# Design review: a minibinder against a TlpA family disulfide reductase

Target, a TlpA family protein disulfide reductase from Gammaproteobacteria: MKLLYSFLFLFCFSTIASETAPTPAQALNLAQYQGKVVLLDFWASWCGPCRQSFPWLNQMQQKYRDQGLVIIAINEDEERADAMQFLQKYPAQFSLVFDPQGELASHYQLQGMPTSIFLDRTGQIRFSHAGFFTAKTQDYEHEIQQLLQEDTK

Starting binder, a helical design of 91 residues: MSDAEKVRAYTRMFRRLTRFLERQGLLEDPENRRMLEYFQRRFRRARRSADPARRARAVLRRAALYFGNLDDPEIRAFVRDLFAEIAEVAQ

Structure prediction before any mutation:
Amino acid sequence: MKLLYSFLFLFCFSTIASETAPTPAQALNLAQYQGKVVLLDFWASWCGPCRQSFPWLNQMQQKYRDQGLVIIAINEDEERADAMQFLQKYPAQFSLVFDPQGELASHYQLQGMPTSIFLDRTGQIRFSHAGFFTAKTQDYEHEIQQLLQEDTK
Amino acid sequence: MSDAEKVRAYTRMFRRLTRFLERQGLLEDPENRRMLEYFQRRFRRARRSADPARRARAVLRRAALYFGNLDDPEIRAFVRDLFAEIAEVAQ
Repeated sequence: MKLLYSFLFLFCFSTIASETAPTPAQALNLAQYQGKVVLLDFWASWCGPCRQSFPWLNQMQQKYRDQGLVIIAINEDEERADAMQFLQKYPAQFSLVFDPQGELASHYQLQGMPTSIFLDRTGQIRFSHAGFFTAKTQDYEHEIQQLLQEDTK
Repeated sequence: MSDAEKVRAYTRMFRRLTRFLERQGLLEDPENRRMLEYFQRRFRRARRSADPARRARAVLRRAALYFGNLDDPEIRAFVRDLFAEIAEVAQ
């Protein structure tokens, strides 16, 4: 584990000439979040319900950050500028990963947007929700609380 | 399936999605019309690209993801079935 951080640290700093940019999966790098509850949120600038989900996601990140919640929003816009325009209006207080070719969306077999995938502290998928429904936000939060209460061992 | 056959299948699927949106009255919303036109332009570009089967599939999937977001059970069911058909063609 420490060797991976050292190697990654050196890579991030040392070479302009070396490369191929990381794939979206490499940028996501879920292994770094062992012991955290991770919420993956797939979104796009054209996504109507994402305008409603982003304020809620900000509240969840703020409320549960110190208990081990990490929210990672995976962007599905082909054009980065469209994502940036959305973010001016709906700021994200959580991490972002860009997926302009849809590789992560395909890997997770998304059938709608937004889609939220909840990983427990061991990195296993426990819940998955297509769409965002304001009437269900208490249920979504209860699932977050359930995963946060589970033992990390 | 050849790549040309896959592109024809994706084209038929995109046409079916368009007709479904029309029948549901969803294109009366200007944002939905704008987005359908956006995806139509991207799909035409994909068909003319160097890798048309892969790129047309990607555009069709994104259009289905966009319209699958609408809070409507009939659309979600249509899009679910569309994704299953796309996966079957792509293999």

The site on the target is built mostly from loops. It includes the aromatic Trp46 beside Cys47, an acidic run from Glu76 to Glu79, and the stretches Asp99 to Gly102 and Leu110 to Met113. Helices contribute Arg51, Asp82 and Ala105, among others, and a strand contributes Ala130.

All structures and outcomes here are predicted rather than measured, so real binding may differ. Each step applies its swaps to the baseline, the best binder up to that point.

## 1. Arg42→Lys and Leu65→Phe

This pair of swaps is a predicted regression from the baseline. In the starting binder, Leu65 on helix 3 rests against target Leu110, Gly112 and Met113, while Arg42 on helix 2 has no consistent partner. The variant cannot be placed reliably on the target, so its contacts are unknown. A rigid phenyl ring may be too bulky for leucine's spot, but this step cannot separate the two swaps.

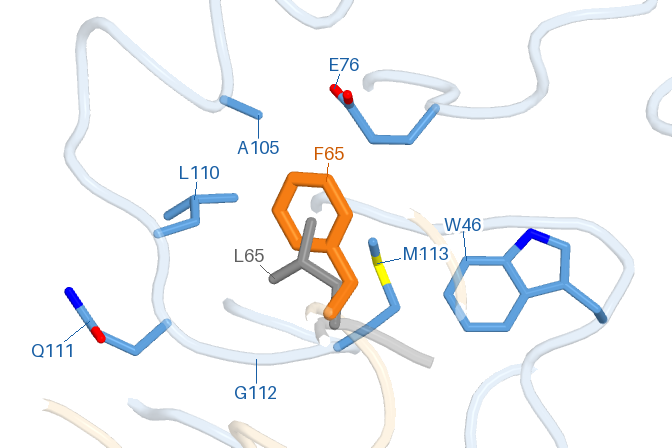
Leu65→Phe, with the old side chain in gray, the new one in orange and target residues, including Trp46, Leu110 and Met113, in blue. Dashes in these pictures mark polar contacts in a single prediction; the text goes by what most predictions agree on, which may be fewer bonds.

## 2. Arg76→Met

With Arg76→Met, the binder is predicted to hold the target about as tightly as before. Neither side chain makes a lasting target contact from this helix 4 position, which may be why losing the charge matters little in this baseline. Arg76 stays.

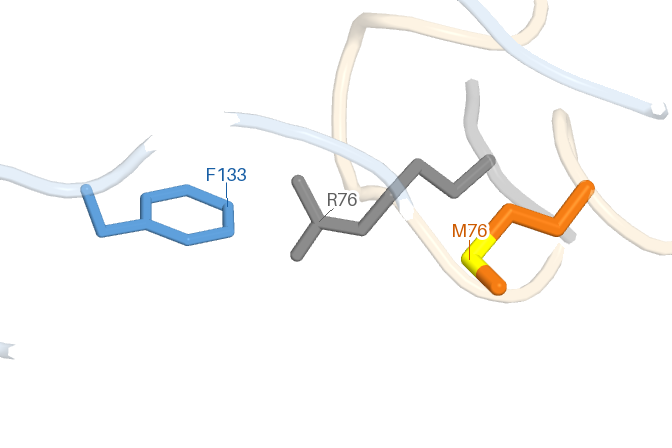
Arg76→Met, shown with target Phe133.

## 3. Leu65→Ile and Tyr66→Leu

This variant is modelled as about as good a binder as the baseline, and it is not adopted. Ile65 keeps leucine's contacts with target Gly112 and Met113 but trades Leu110 for Trp46. Leu66 lies against Trp46 as the tyrosine does, suggesting that this contact needs no aromatic ring.

Elsewhere, binder Tyr38 gains a hydrogen bond to target Asp82, and binder Arg42 gains packing and a salt bridge with target Glu79. The salt bridge from binder Arg62 to target Glu78 is lost, so gains and losses may cancel.

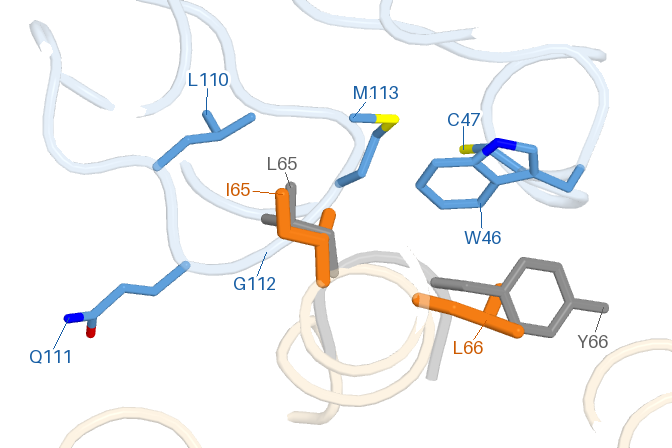
Leu65→Ile and Tyr66→Leu, with target Trp46, Cys47 and Leu110 to Met113.

## 4. Glu31→Trp and Arg42→Asn

If we introduce these two helix 2 swaps, the prediction is looser binding. In the baseline, Glu31 only grazes target Arg51, and Arg42 has no settled contact. The variant has no dependable binding position, and such sparse contacts do not explain the decline. Both swaps are dropped.

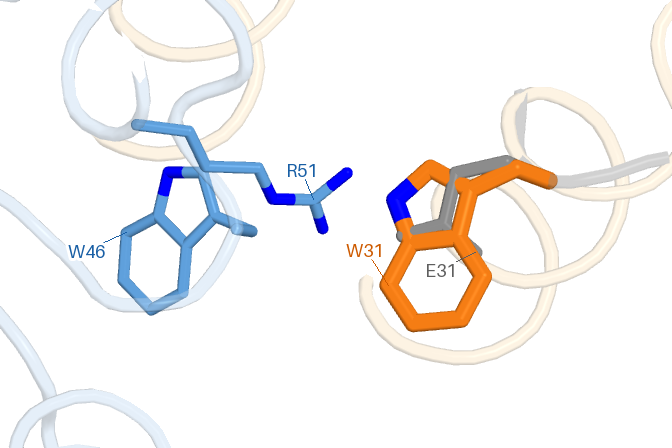
Glu31→Trp, with the variant laid onto the earlier design's pose and target Trp46 and Arg51 drawn.

## 5. Leu65→Phe

On its own, Leu65→Phe is a computed regression from the baseline. Leucine fits against target Leu110, Gly112 and Met113, whereas the phenylalanine variant again finds no convincing placement. This swap is therefore enough to do harm without the lysine of step 1. Since isoleucine is tolerated in step 3, the likely problem is the size or shape of the ring. Leu65 stays.

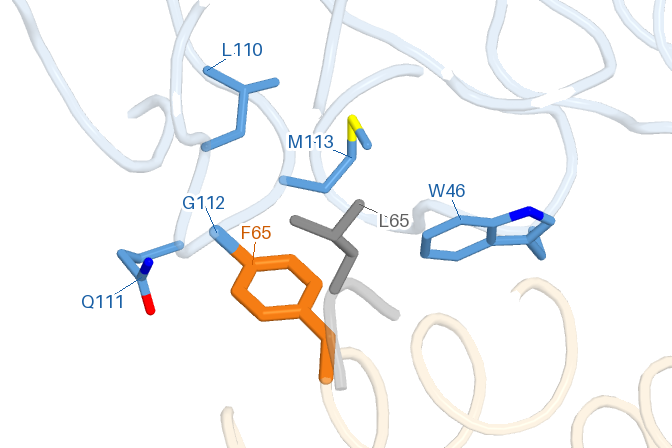
Leu65→Phe, with target Trp46 and Leu110 to Met113.

## 6. Tyr38→Ala, Arg42→Trp and Asn69→Asp

With these three swaps, the binder is expected to bind less tightly, and none is kept. Of the original residues, only Asn69 steadily engages the target, lying against Met113 and hydrogen bonding to its backbone. Aspartate lacks asparagine's donor amide and brings a charge that could be costly to bury. That is only a possible cause, because the variant's placement is uncertain and two other residues change substantially.

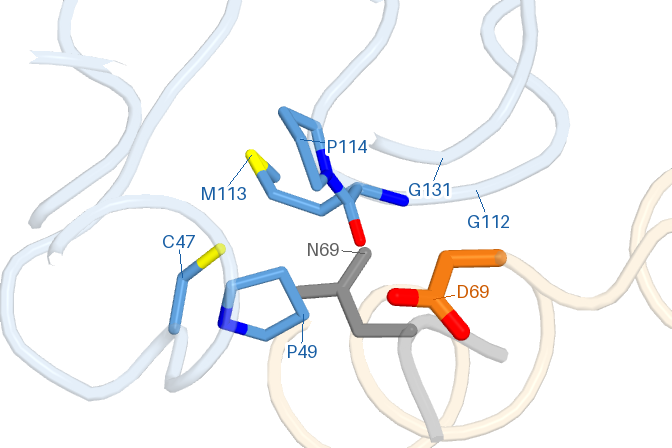
Asn69→Asp, with target residues including Cys47, Gly112, Met113 and Gly131.

## 7. Arg54→Ala and Asn69→Gly

This variant is predicted to be a far better binder and becomes the baseline. Position 54 has no regular target contact before or after. Gly69 gives up asparagine's hydrogen bond to target Met113 and only brushes Gly112, Met113 and Gly131. Binder Arg62 also loses its salt bridge to target Glu78.

Lost bonds do not explain so large a gain. Removing the side chain at 69 may let helix 3 settle more comfortably against the target loop, although neither swap is tested alone.

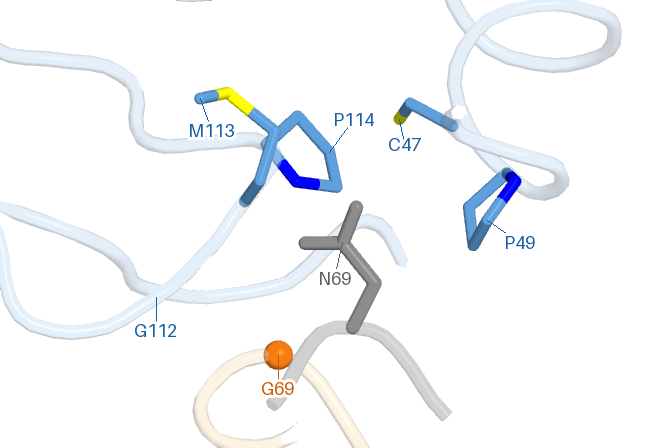
Asn69→Gly, with target Cys47, Pro49 and Gly112 to Pro114.

## 8. Arg80→Val and Phe83→Ile

If we make these helix 4 swaps, the modelled binding loosens, so the baseline stands. Both original residues lean on target Gln111. Val80 maintains that contact, but Ile83 only skims Leu110 and Gln111. Shorter reach at 83 could be responsible, as could adding two beta-branched residues, which generally suit helices less well.

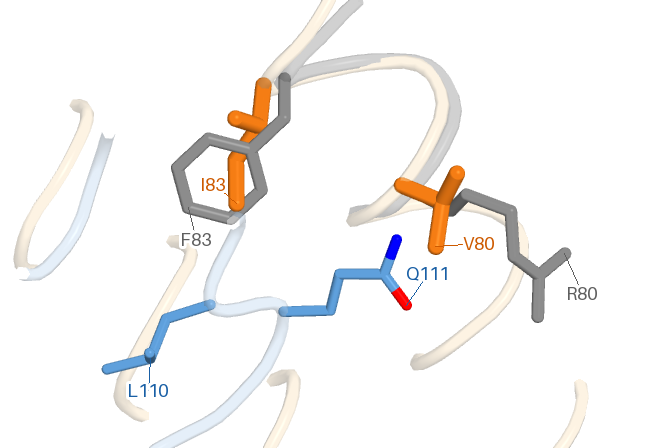
Arg80→Val and Phe83→Ile, with target Leu110 and Gln111.

## 9. Arg62→Tyr and Tyr66→Asn

This pair is a large predicted regression and is discarded. Baseline Arg62 lies against target Trp46 and Glu78 while hydrogen bonding to the backbone of Glu76 and Pro100. Tyr62 preserves the packing but loses those bonds. Asn66 still meets target Trp46, though with a smaller, more polar surface. Either swap could contribute, with the missing backbone bonds offering the most visible explanation.

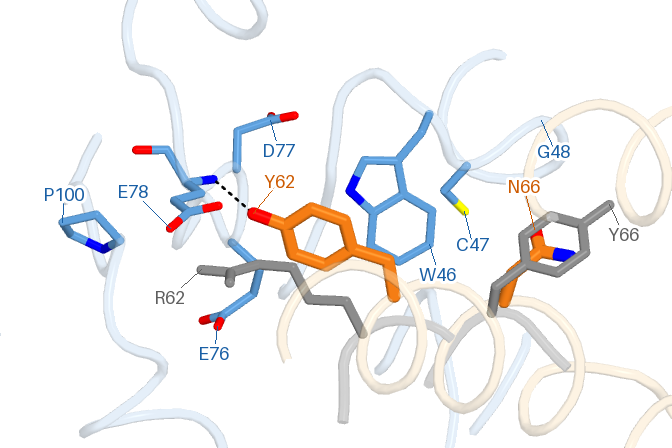
Arg62→Tyr and Tyr66→Asn, with target residues including Trp46, Glu76, Glu78 and Pro100.

## 10. Ala58→Leu

With Ala58→Leu, the binder is predicted to bind more tightly, and the swap joins the baseline. Alanine makes no sustained contact from this helix 3 position, whereas leucine reaches target Gln101. The gain belongs to this single swap and probably reflects added packing, since even a polar residue such as glutamine offers nonpolar methylene groups.

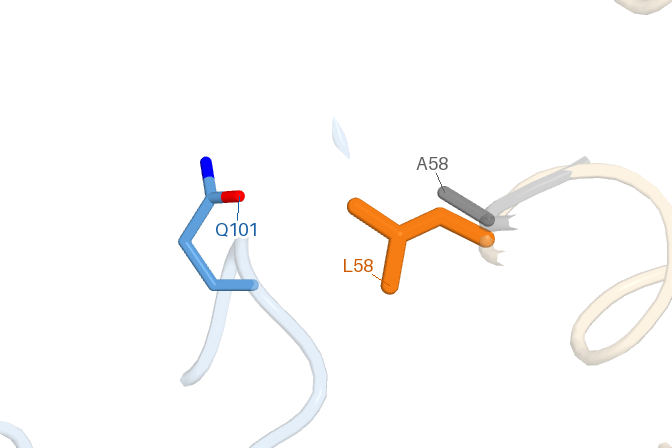
Ala58→Leu, shown with target Gln101.

## 11. Arg55→Thr, Arg62→Lys and Phe83→Ser

This variant is computed to be a far worse binder than the baseline and is set aside. Thr55 loses arginine's salt bridge to target Glu78. Ser83 replaces phenylalanine's packing against target Gln111 with glancing contacts to Leu110 and Gln111. Lys62 retains arginine's packing and its bonds to the backbone of target Glu76 and Pro100. The visible losses are thus at 55 and 83, but matching contacts do not prove lysine harmless.

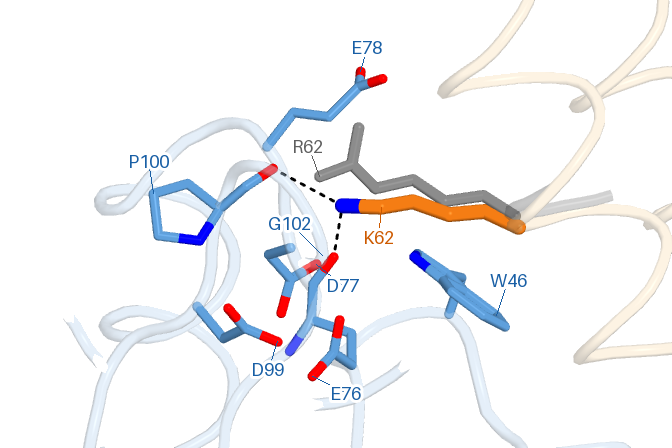
Arg62→Lys, with target residues including Trp46, Glu76, Glu78 and Pro100.

## 12. Met35→Ile and Ala54→Arg

If we introduce these two swaps, the expected result is tighter binding, and both are carried forward. Arg54, the starting residue at this position, now hydrogen bonds to target Gln101, where alanine has no stable contact. Ile35 touches target Trp46 more lightly than methionine does. The new bond is a plausible source of the gain, though it is not isolated. The return of arginine also shows that a high-ranking design does not require the alanine from step 7.

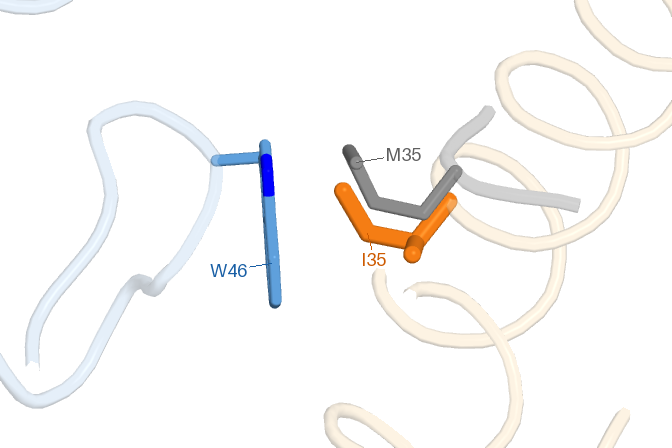
Met35→Ile, shown with target Trp46.

## 13. Arg62→Ala

Arg62→Ala is a modelled regression from the baseline. Alanine still contacts target Trp46, but the packing against Glu78 and the backbone hydrogen bonds to Glu76 and Pro100 disappear. This suggests that touching Trp46 is only part of the job, and that arginine's long, polar side chain helps by bridging two further target loops. Arg62 stays.

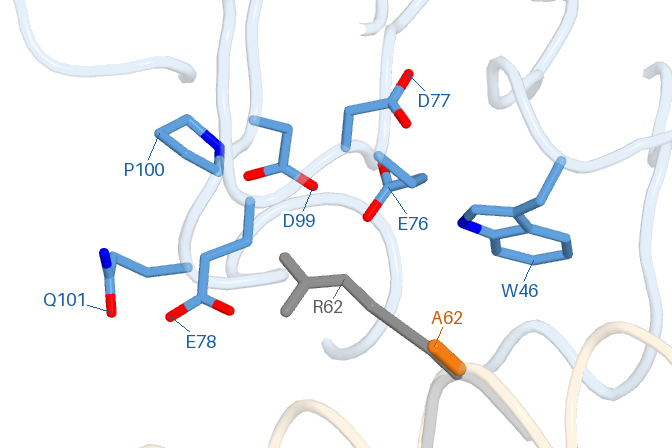
Arg62→Ala, with target Trp46, Glu76 to Glu78 and Asp99 to Gln101.

## 14. Gly68→Thr and Phe83→Val

With these swaps, the binder is predicted to bind far less tightly, and neither is kept. Gly68 sits lightly against target Gln111 and Gly112, while Thr68 forms a hydrogen bond to the Gln111 backbone. Val83 loses phenylalanine's contact with Gln111.

The effects spread. Binder Leu65 comes away from target Met113, and binder Arg76 loses the bond it makes in this baseline to the target's Ala130 backbone. Binder Arg62 exchanges packing against target Glu78 for a salt bridge to Glu76 and a backbone bond to Asp99. Added bulk at 68, lost support at 83 or both may shift the binder enough to outweigh the new bonds.

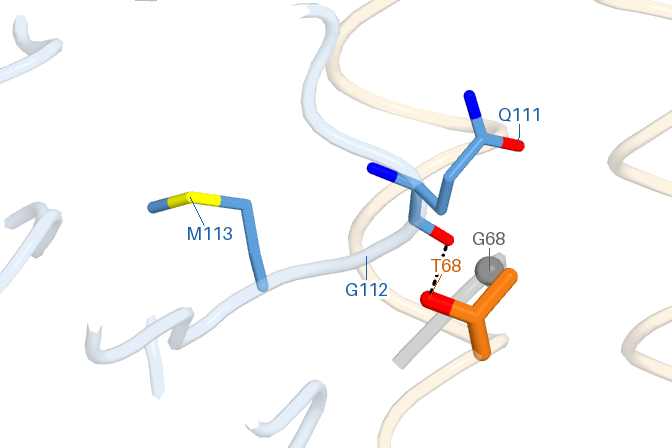
Gly68→Thr, with target Gln111, Gly112 and Met113.

## 15. Tyr38→Phe, Tyr66→Leu and Phe83→Leu

This variant is predicted to be a better binder and becomes the baseline. Each position keeps its target partner: Trp46 for 38 and 66, and Gln111 for 83. Binder Arg62 gains a salt bridge to target Glu76 and a backbone bond to Asp99 while leaving Glu78, and binder Arg80 parts from target Gln111.

Removing two hydroxyl groups may give Trp46 more suitably nonpolar surroundings, but no single swap can be credited. The same Arg62 rearrangement accompanies the large loss in step 14, so it does not guarantee a gain.

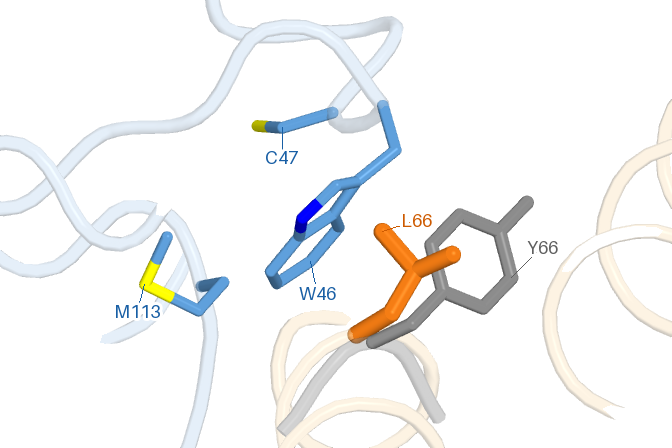
Tyr66→Leu, with target Trp46, Cys47 and Met113.

## 16. Arg62→Lys

If we introduce Arg62→Lys alone, the computed binding is looser. Lysine keeps the contact with target Trp46 and the backbone bond to Glu76. It loses the Glu76 salt bridge and the backbone bonds to Asp99 and Pro100. Positive charge alone appears insufficient, probably because arginine's broad guanidinium group can span acceptors that lysine's single amine cannot. Arg62 is retained.

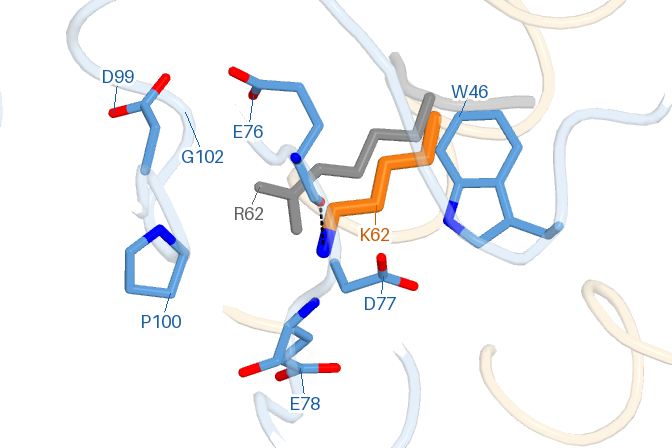
Arg62→Lys, with target residues including Trp46, Glu76, Asp99 and Pro100.

## 17. Leu66→Lys

Leu66→Lys brings essentially no predicted change from the baseline, so leucine stays. Both residues rest against target Trp46. Lysine's methylene chain may stand in for leucine's nonpolar surface while its charged tip remains in water.

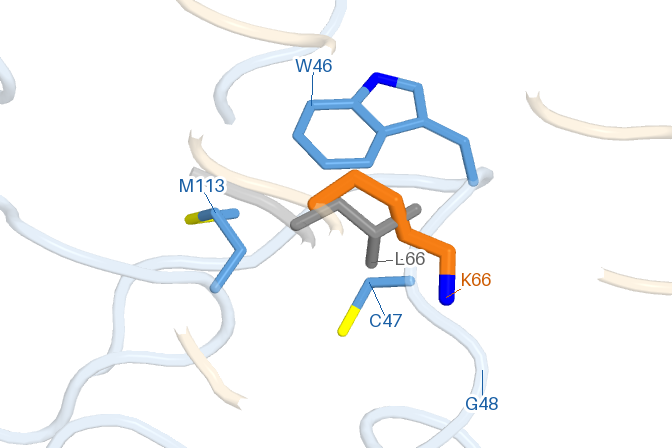
Leu66→Lys, with target Trp46, Cys47, Gly48 and Met113.

## The best design

The highest-ranked binder is the variant from step 15: MSDAEKVRAYTRMFRRLTRFLERQGLLEDPENRRILEFFQRRFRRARRSADPARRARLVLRRAALLFGGLDDPEIRAFVRDLLAEIAEVAQ

It differs from the start by Met35→Ile, Tyr38→Phe, Ala58→Leu, Tyr66→Leu, Asn69→Gly and Phe83→Leu. It is predicted to bind far better than the start, with a confidently modelled interface.

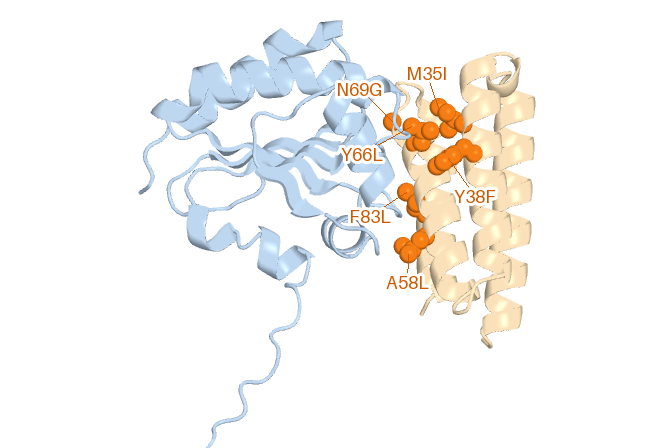
The whole final complex, with the target in pale blue, the binder in pale orange and side chains that differ from the start as orange spheres.

## What this target wants from a binder

The predictions favor an interface centered on binder helix 3, with the firmest evidence at positions 58, 62 and 65. Arg62 bonds to the backbone of target Glu76, Asp99 and Pro100, and neither alanine nor lysine matches it. Leu65 fits along target Leu110 to Met113, with a backbone-to-backbone bond to Met113, and phenylalanine is best avoided there. Leu58 outperforms alanine, apparently by reaching target Gln101.

Around target Trp46, the favored surface is nonpolar, supplied by binder Phe38, Phe39 and Leu66, although position 66 also accepts lysine. Binder arginines provide polar support: Arg42 pairs with target Glu78 and Asp82, and Arg55 with Glu78. Arg54 hydrogen bonds to target Gln101, while Arg61 and Arg76 bond to the backbone of target Ala105 and Ala130, respectively.

More tentatively, because the evidence comes from combined swaps, the predictions favor glycine at binder positions 68 and 69, next to the target's Gly112 loop. They also favor leucine or phenylalanine at binder position 83, against target Gln111. Every variant with isoleucine, valine or serine at 83 ranks lower, as does every variant that replaces Arg42 or Arg55, so those swaps are best avoided until tested alone.